# Reading a nanobody interface, mutation by mutation

Our target is a bacterial YCII-related domain-containing protein.

Target sequence: MLYIIYQEDRDEGAAEIRKQIKPAHLAYLASFESKLVLGGALLAEDGVKRTGSVLILNMGSLAEAEAFSRDEPFRKAGLFKSVKISHMRRGQWNPAAAPATAEGN

Starting nanobody: QVQLQESGGGLVQAGGSLRLSCAASGYPIGRLIVAWYRQAPGKEREFVAAISRVGIGAYADSVKGRFTISRDNAKNTVYLQMNSLKPEDTAVYYCAAYDLRRSGSLLYWGQGTQVTVSS

Predicted complex (target, then binder):
């Protein structure tokens, strides 16, 4: 089943937390590679400043998605001021529409 | 409190290999995410590799295919196998451990081990 996790960064200190915790975050996500459908940064209008993140995960239940989110290193470090998890289904699916840049992989 | 001790650094010729160790005391390393960082003189500390609690590694692009991170929880130790070493790999290498048991992550640092790669 698919779950979207939508997360907004805290107002202050987010960049420092991201820099310090990024290695742990990458290792954590690598252990969920088979379940991670999409992961990405939310960006400000300048297309550079990170303001949050979104994940789409294939989990067995909402409880599993919540457990994943609670143990995720950015969240545990206090990066996010809000986290919303919703059950979803795939509707339109066209990954080829994404740019062939680092943003669009 | 977690204490980390790096070892295995030294002088090696380009193309050579070294294995770094990060031994933990005071806490089971198996409950930690562990990372290696490095810092060359006059440069910022940069990420090298990290290993999840279940043994899955993530790597910086500059070391992919040459470096391998691994863990041996029975010895309370994480390793960084460094192959095909280049002069650009010369740095002090630090291990860091991330404790995810509680709200608010805790980060612990070792004191570093010098790696020098001669041409």
């Amino acid at each position: 089943m698919l779950y979207i996790i939508y997360q907004e960064d805290r107002d202050e200190g987010a960049a420092e937390i991201r820099k310090q915790i990024k290695p742990a975050h990458l290792a954590y996500l690598a252990s969920f590679e088979s379940k991670l459908v999409l992961g990405g940064a939310l960006l400000a209008e300048d297309g550079v400043k990170r303001t949050g993140s979104v994940l789409i995960l294939n989990m067995g239940s909402l409880a599993e998605a919540e457990a994943f989110s609670r143990d995720e290193p950015f969240r545990k470090a206090g990066l996010f001021k809000s986290v919303k998890i919703s059950h979803m289904r795939r509707g339109q699916w066209n990954p080829a529409a994404a740019p062939a840049t680092a943003e669009g992989n | 409190q977690v204490q980390l001790q790096e070892s295995g650094g030294g002088l090696v010729q380009a193309g050579g290999s070294l294995r770094l160790s990060c031994a933990a005391s005071g806490y089971p390393i198996g409950r930690l995410i562990v990372a290696w960082y490095r810092q060359a003189p006059g440069k910022e500390r940069e990420f090298v590799a990290a290993i999840s609690r279940v043994g899955i590694g993530a790597y910086a692009d500059s070391v992919k295919g040459r470096f391998t991170i691994s863990r041996d929880n029975a010895k309370n130790t994480v390793y960084l196998q460094m192959n095909s070493l280049k002069p650009e790999d010369t740095a002090v290498y630090y291990c860091a451990a991330y404790d995810l048991r509680r709200s608010g992550s805790l980060l612990y640092w070792g004191q570093g081990t010098q790696v020098t790669v001669s041409s």

Every structure and every effect on binding here comes from computation, and none has been measured.

## Step 1: p.Ala58Val and p.Ser105Leu

We begin with two mutations in the binder, numbering sequentially along each chain. Ala58, in CDR2, rests against the target's Leu26, while Ser105, in CDR3, only grazes the target's Ala77.

Together they are predicted to boost binding greatly, and both enter the running best. Val58 now covers target residues Leu26 and Ala27, and Leu105 settles against Ile21 and Ala77. Each plausibly buries more nonpolar surface, but because they arrive together, we cannot divide the credit.

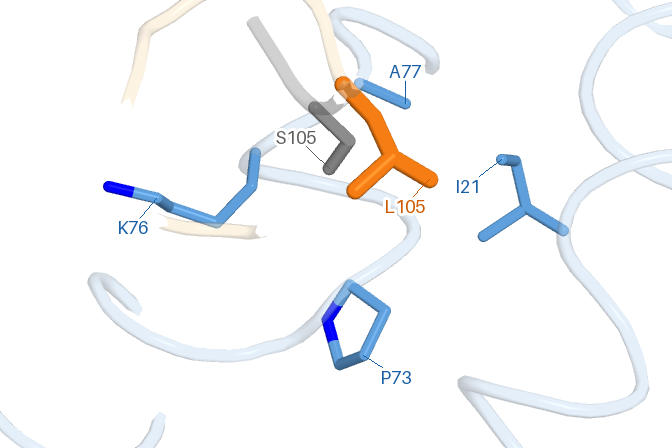
The p.Ser105Leu mutation, with the old side chain in gray, the new one in orange, and target residues Ile21, Pro73, Lys76 and Ala77 in blue. Here and below, any dashes link polar atoms that lie close in one sampled model; only those that persist from model to model count as bonds in the text.

## Step 2: p.Tyr98Trp and p.Arg102Trp

Now put two tryptophans into CDR3. Tyr98 hydrogen-bonds to the backbone of the target's Gln20 and lies against Ile21, Pro23 and Ala24. Arg102 just brushes the target's Lys76.

This pair underperforms in silico, so we keep neither. Trp98 retains only the Ala24 contact, and the binder's Leu100 loses the target's Pro73. Trp102 and Gly104 gain backbone hydrogen bonds to the target's Lys76, but apparently these do not repay the losses. Either mutation could contribute.

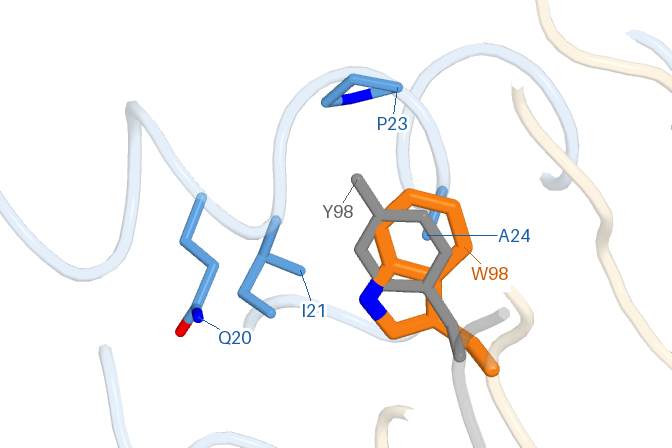
The p.Tyr98Trp mutation beside target residues Gln20, Ile21, Pro23 and Ala24.

## Step 3: p.Ile56Leu

Ile56, in CDR2, touches the target's Ala30. What happens if we exchange it for its isomer?

The predicted effect is negative, and isoleucine stays. Leu56 still touches Ala30, so the contacts offer no explanation. Perhaps this position prefers a side chain that branches at the beta carbon, close to the backbone.

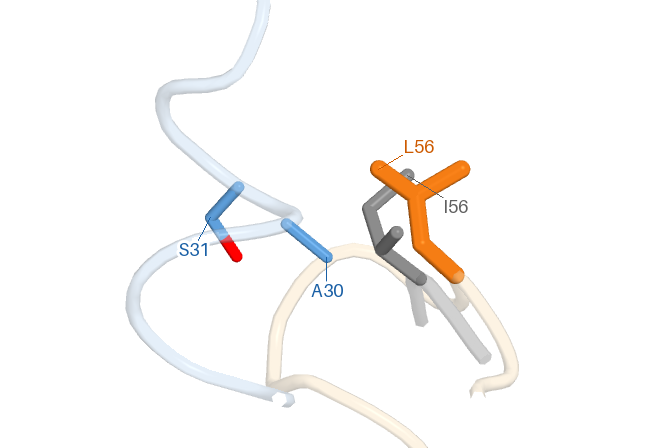
The p.Ile56Leu mutation with target residues Ala30 and Ser31.

## Step 4: p.Tyr98Ala

Back in CDR3, alanine replaces Tyr98, which spans the target's Ile21, Pro23 and Ala24 and hydrogen-bonds to the Gln20 backbone.

The mutation is expected to hurt badly and is dropped. The binder can no longer be placed on the target with confidence, so we have no new contacts to read. A methyl group supplies neither the ring's surface nor its hydroxyl, which suggests that the tyrosine is an anchor.

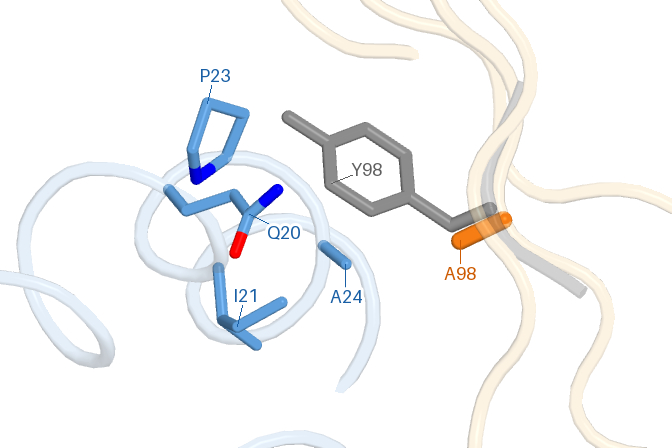
The p.Tyr98Ala mutation with target residues Gln20, Ile21, Pro23 and Ala24.

## Step 5: p.Ile51Trp

Next, tryptophan replaces Ile51, a CDR2 residue in only glancing contact with the target's Ala27.

This is predicted to diminish binding, and the running best stands. Trp51 hardly reaches Ala27 either, while the neighboring Ser52 loses a hydrogen bond to the target's Ser31. The extra bulk may disturb the loop without adding useful interface.

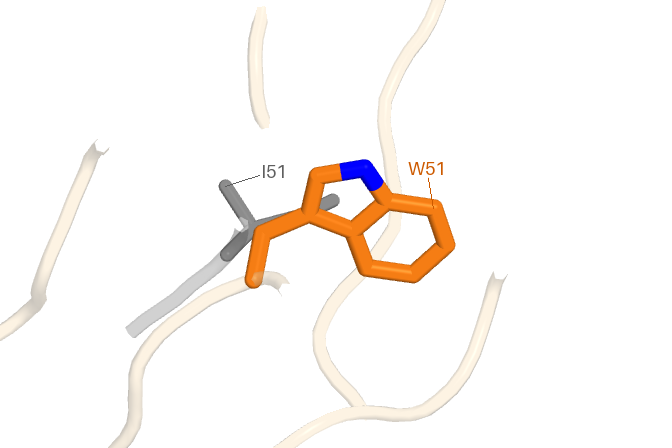
The p.Ile51Trp mutation, with no target residue near enough to be drawn.

## Step 6: p.Ile56Val

Return to Ile56, sitting against the target's Ala30, and this time make it valine.

The variant outperforms the running best in silico and takes its place. Val56 touches both Ala30 and Ser31 on the target. With valine ahead of isoleucine, and isoleucine ahead of leucine, a compact, beta-branched side chain seems to fit best. Notice that the binder's Ser52 again loses its hydrogen bond to Ser31, so that loss alone is a poor explanation for step 5.

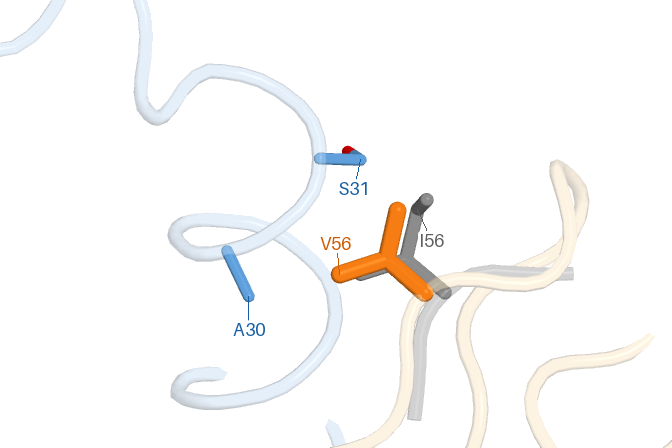
The p.Ile56Val mutation beside target residues Ala30 and Ser31.

## Step 7: p.Leu100Asn

Leu100, in CDR3, leans on the target's Pro73 and Lys76 and makes a backbone hydrogen bond to that lysine. We swap in asparagine, similar in size but polar.

Predicted binding is essentially unchanged, and we retain leucine. Asn100 keeps both interactions with Lys76, gives up Pro73 and hydrogen-bonds to the target's Asp71. It looks like an even trade of nonpolar contact for polar contact.

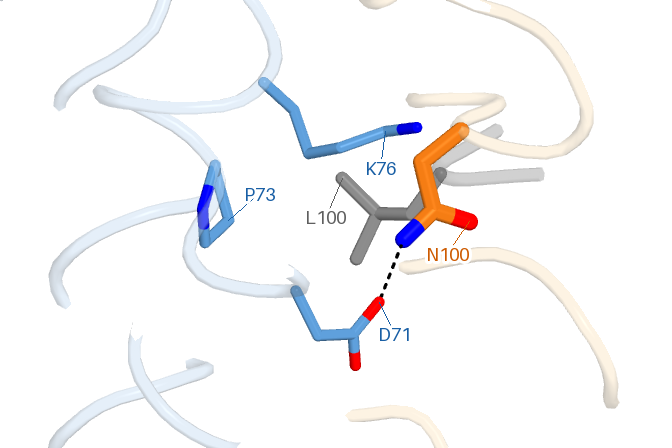
The p.Leu100Asn mutation among target residues Asp71, Pro73 and Lys76.

## Step 8: p.Arg102Gly

In the running best, Arg102 of CDR3 makes a backbone hydrogen bond to the target's Lys76. Suppose we remove its side chain.

Here the predicted effect is positive, and glycine is carried forward. The backbone bond survives, and over in CDR2, Val54 gains contact with the target's Ser31. Glycine may let the loop turn more easily, or it may help to remove a positive charge near a lysine. We cannot separate those explanations.

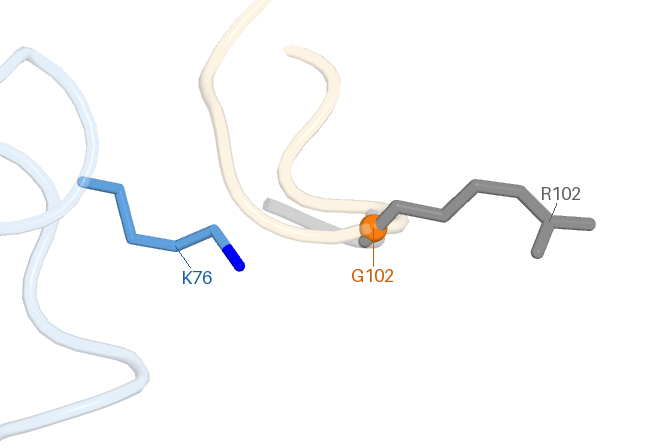
The p.Arg102Gly mutation next to the target's Lys76.

## Step 9: p.Val58Leu

The binder's Val58 lies across the target's Leu26 and Ala27. Leucine lengthens it by one carbon.

That change is expected to hurt, so valine remains. Leu58 touches the same two residues, and the binder's Ile33 picks up Ala27. However, the binder's Ala50 leaves the target's Pro23, and its Arg53 loses a salt bridge that the running best makes with Asp71. The longer side chain probably shifts how CDR2 sits on the helix.

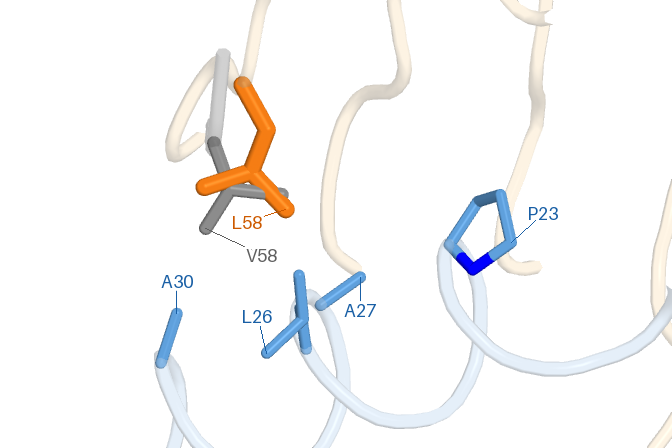
The p.Val58Leu mutation with target residues Pro23, Leu26, Ala27 and Ala30.

## Step 10: p.Ser52Thr and p.Gly104Asp

Here we change two loops at once. Ser52, in CDR2, contacts the target's Ala27, and Gly104, in CDR3, skims the target's Lys76.

In silico, the pair underperforms by a wide margin and is set aside. Thr52 reaches Ser31 as well as Ala27, while Asp104 stays at the fringe of Lys76. Three binder-to-target interactions disappear: Ala50 with Pro23, Arg53 with Asp71, and Val56 with Ala30. All involve CDR2, hinting at crowding by threonine's methyl group, though aspartate may share the blame.

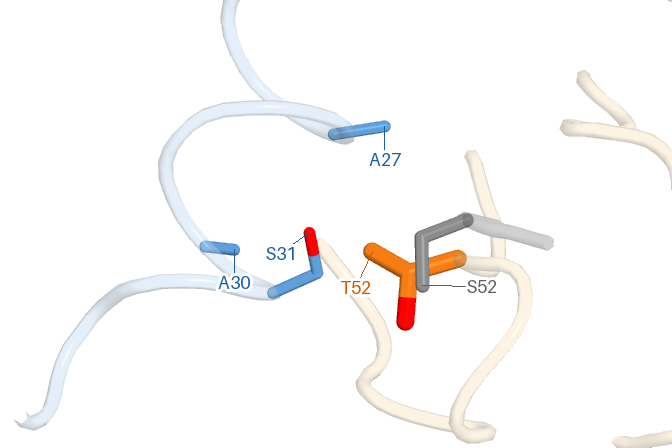
The p.Ser52Thr mutation with target residues Ala27, Ala30 and Ser31.

## Step 11: p.Val54His and p.Leu105Glu

Now two nonpolar side chains become polar. Val54, in CDR2, touches the target's Ser31, and Leu105, in CDR3, currently nestles among the target's Ile21, Pro73 and Lys76.

The predicted effect is strongly negative, and neither is kept. His54 scarcely meets Ser31, and Glu105 finds no stable contact, despite the nearby lysine. The binder's Arg53 loses its salt bridge, although Ile33 gains the target's Tyr28 and Ser52 hydrogen-bonds to Ser31. A charge probably suits leucine's nonpolar patch poorly, but this step does not isolate that cost.

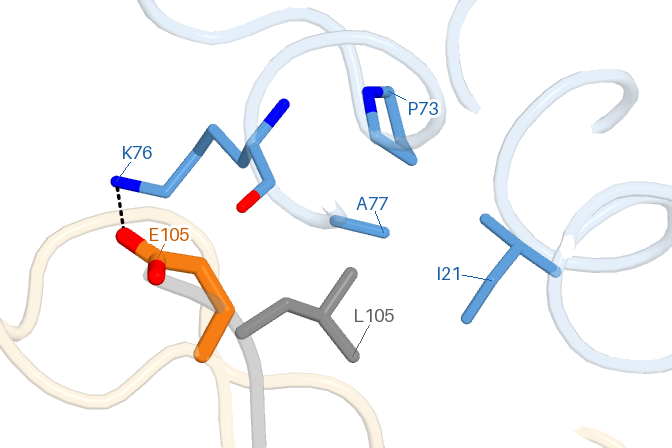
The p.Leu105Glu mutation with target residues Ile21, Pro73, Lys76 and Ala77.

## Step 12: p.Ile33Leu

Turn to CDR1, where Ile33 sits on the target's Ala24. Leucine offers the same atoms, differently branched.

The swap is predicted to diminish binding sharply, so we stay with isoleucine. Leu33 still meets Ala24, while the binder's Ser52 gains a hydrogen bond to the target's Ser31 and Arg53 loses its salt bridge. These changes hardly account for so large an effect. Exact shape may matter here.

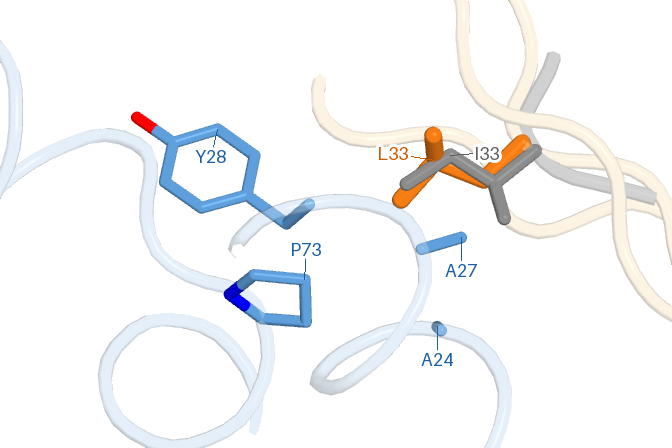
The p.Ile33Leu mutation among target residues Ala24, Ala27, Tyr28 and Pro73.

## Step 13: p.Val58Phe

What about an aromatic ring where the binder's Val58 meets the target's Leu26 and Ala27?

It is expected to hurt a great deal and goes no further. Phe58 keeps both contacts and adds Ala30, and the binder's Ile33, Leu100 and Gly104 also gain interactions. Yet Tyr37 and Ala50 both lose the target's Pro23, and the Arg53 bridge breaks. From valine through leucine to phenylalanine, the prediction worsens with size, as though bulk here levers the binder out of position.

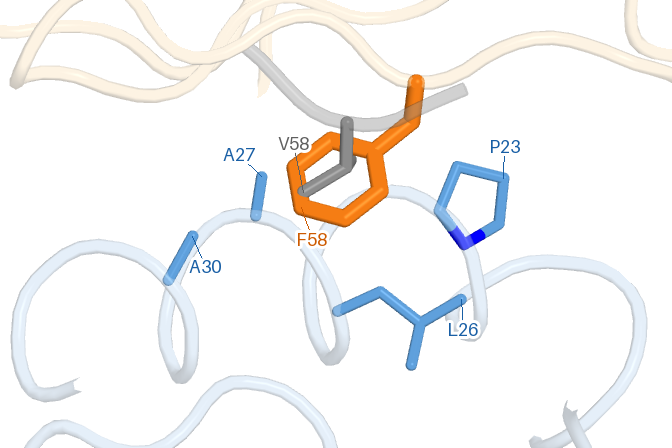
The p.Val58Phe mutation beside target residues Pro23, Leu26, Ala27 and Ala30.

## Step 14: p.Tyr98Trp

We revisit tryptophan at binder position 98, now by itself. In the running best, Tyr98 contacts the target's Ile21 and Ala24 and hydrogen-bonds to the Gln20 backbone.

This variant underperforms severely in silico, and tyrosine stays. Trp98 touches Pro23 and Ala24 but loses Ile21 and the hydrogen bond. The binder's Arg53 bridge goes too, while Gly104 gains a backbone bond to the target's Lys76. Taken with the alanine result, this suggests that the site wants tyrosine's particular combination of ring and hydroxyl.

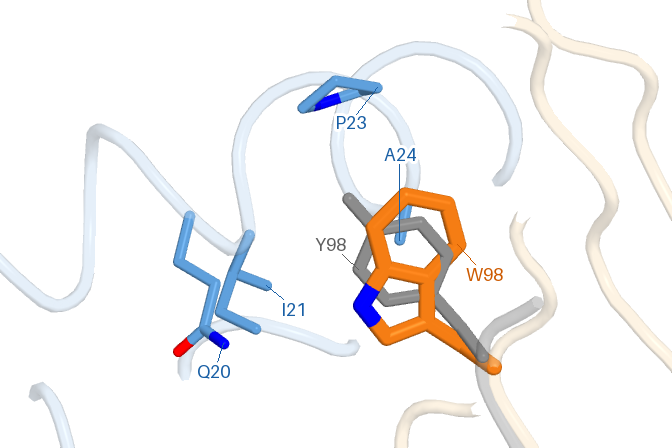
The p.Tyr98Trp mutation with target residues Gln20, Ile21, Pro23 and Ala24.

## Step 15: p.Leu107Glu

Leu107, toward the end of CDR3, rests on the target's Gln20. We replace it with glutamate, which can accept a hydrogen bond from glutamine.

The predicted effect is large and negative, so leucine is retained. Glu107 does hydrogen-bond to Gln20 and stays against it, and the binder's Ile33, Leu100 and Gly104 gain contacts. But Tyr98 loses both its Gln20 bond and its Ile21 contact, and Arg53 loses its bridge. The new interaction seems to come at the anchor's expense.

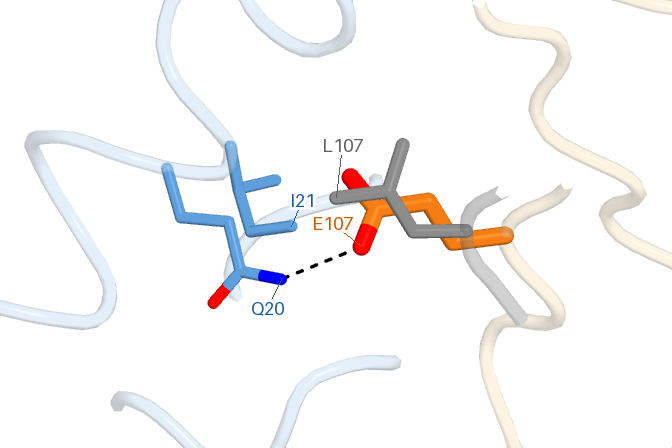
The p.Leu107Glu mutation beside target residues Gln20 and Ile21.

## Step 16: p.Gly104Glu

Now place glutamate at Gly104, the CDR3 residue that only brushes the target's Lys76.

It is expected to make little difference, and the running best keeps glycine. Glu104 remains marginal to Lys76, with no salt bridge, although the binder's Leu105 gains a backbone-to-backbone hydrogen bond with that lysine. The side chain probably faces solvent. This tolerance points toward threonine as the problem in step 10, without proving it, since aspartate and glutamate can behave differently.

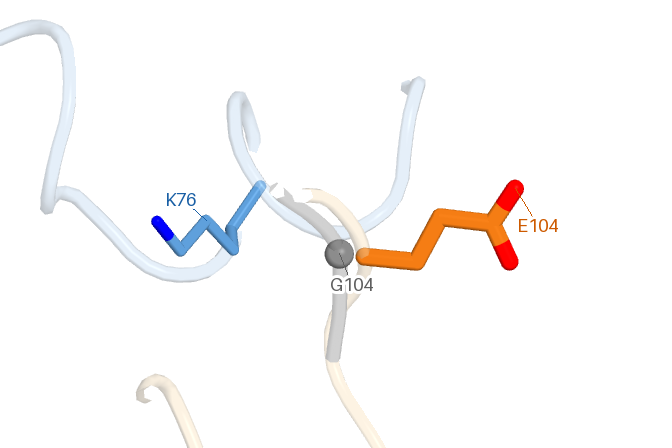
The p.Gly104Glu mutation next to the target's Lys76.

## The design with p.Ile56Val, p.Ala58Val, p.Arg102Gly and p.Ser105Leu

The best of this series is the variant from step 8. It far outperforms the starting nanobody in silico, and its interface is predicted with confidence.

Final sequence: QVQLQESGGGLVQAGGSLRLSCAASGYPIGRLIVAWYRQAPGKEREFVAAISRVGVGVYADSVKGRFTISRDNAKNTVYLQMNSLKPEDTAVYYCAAYDLRGSGLLLYWGQGTQVTVSS

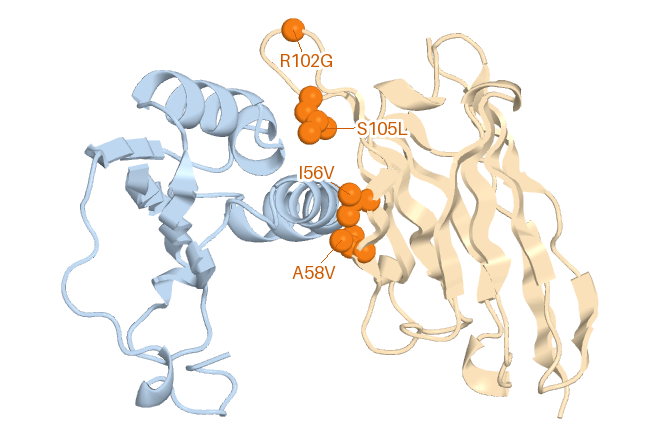
The whole final complex, with the target in pale blue, the binder in pale orange, and side chains that differ from the start as orange spheres.

So what does this target want? In CDR3, the predictions favor tyrosine at 98, bonded to the target's Gln20 backbone and lying against Ile21 and Ala24. They favor leucine at 107, against Gln20, and probably at 105, against Ile21, Pro73 and Lys76, though 105 changes only alongside other mutations. Binder positions 100 and 102 hold Lys76 through backbone bonds, with leucine or asparagine acceptable at 100 and glycine preferred to arginine at 102.

Along the target's helical face from Ala24 to Ser31, the predictions favor beta-branched binder residues: isoleucine at 33 and valine at 56 and 58. The modelled interface also has the binder's Tyr37, Phe47 and Ala50 around the target's Pro23, and salt bridges from its Glu44 and Arg53 to the target's Lys19 and Asp71, respectively. None of those five is tested directly.

The predictions argue against extra bulk at binder positions 51 and 58, leucine at 33 or 56, alanine or tryptophan at 98, and glutamate at 107 or, less certainly, 105. Above all, they favor side chains that fit without displacing their neighbors' contacts.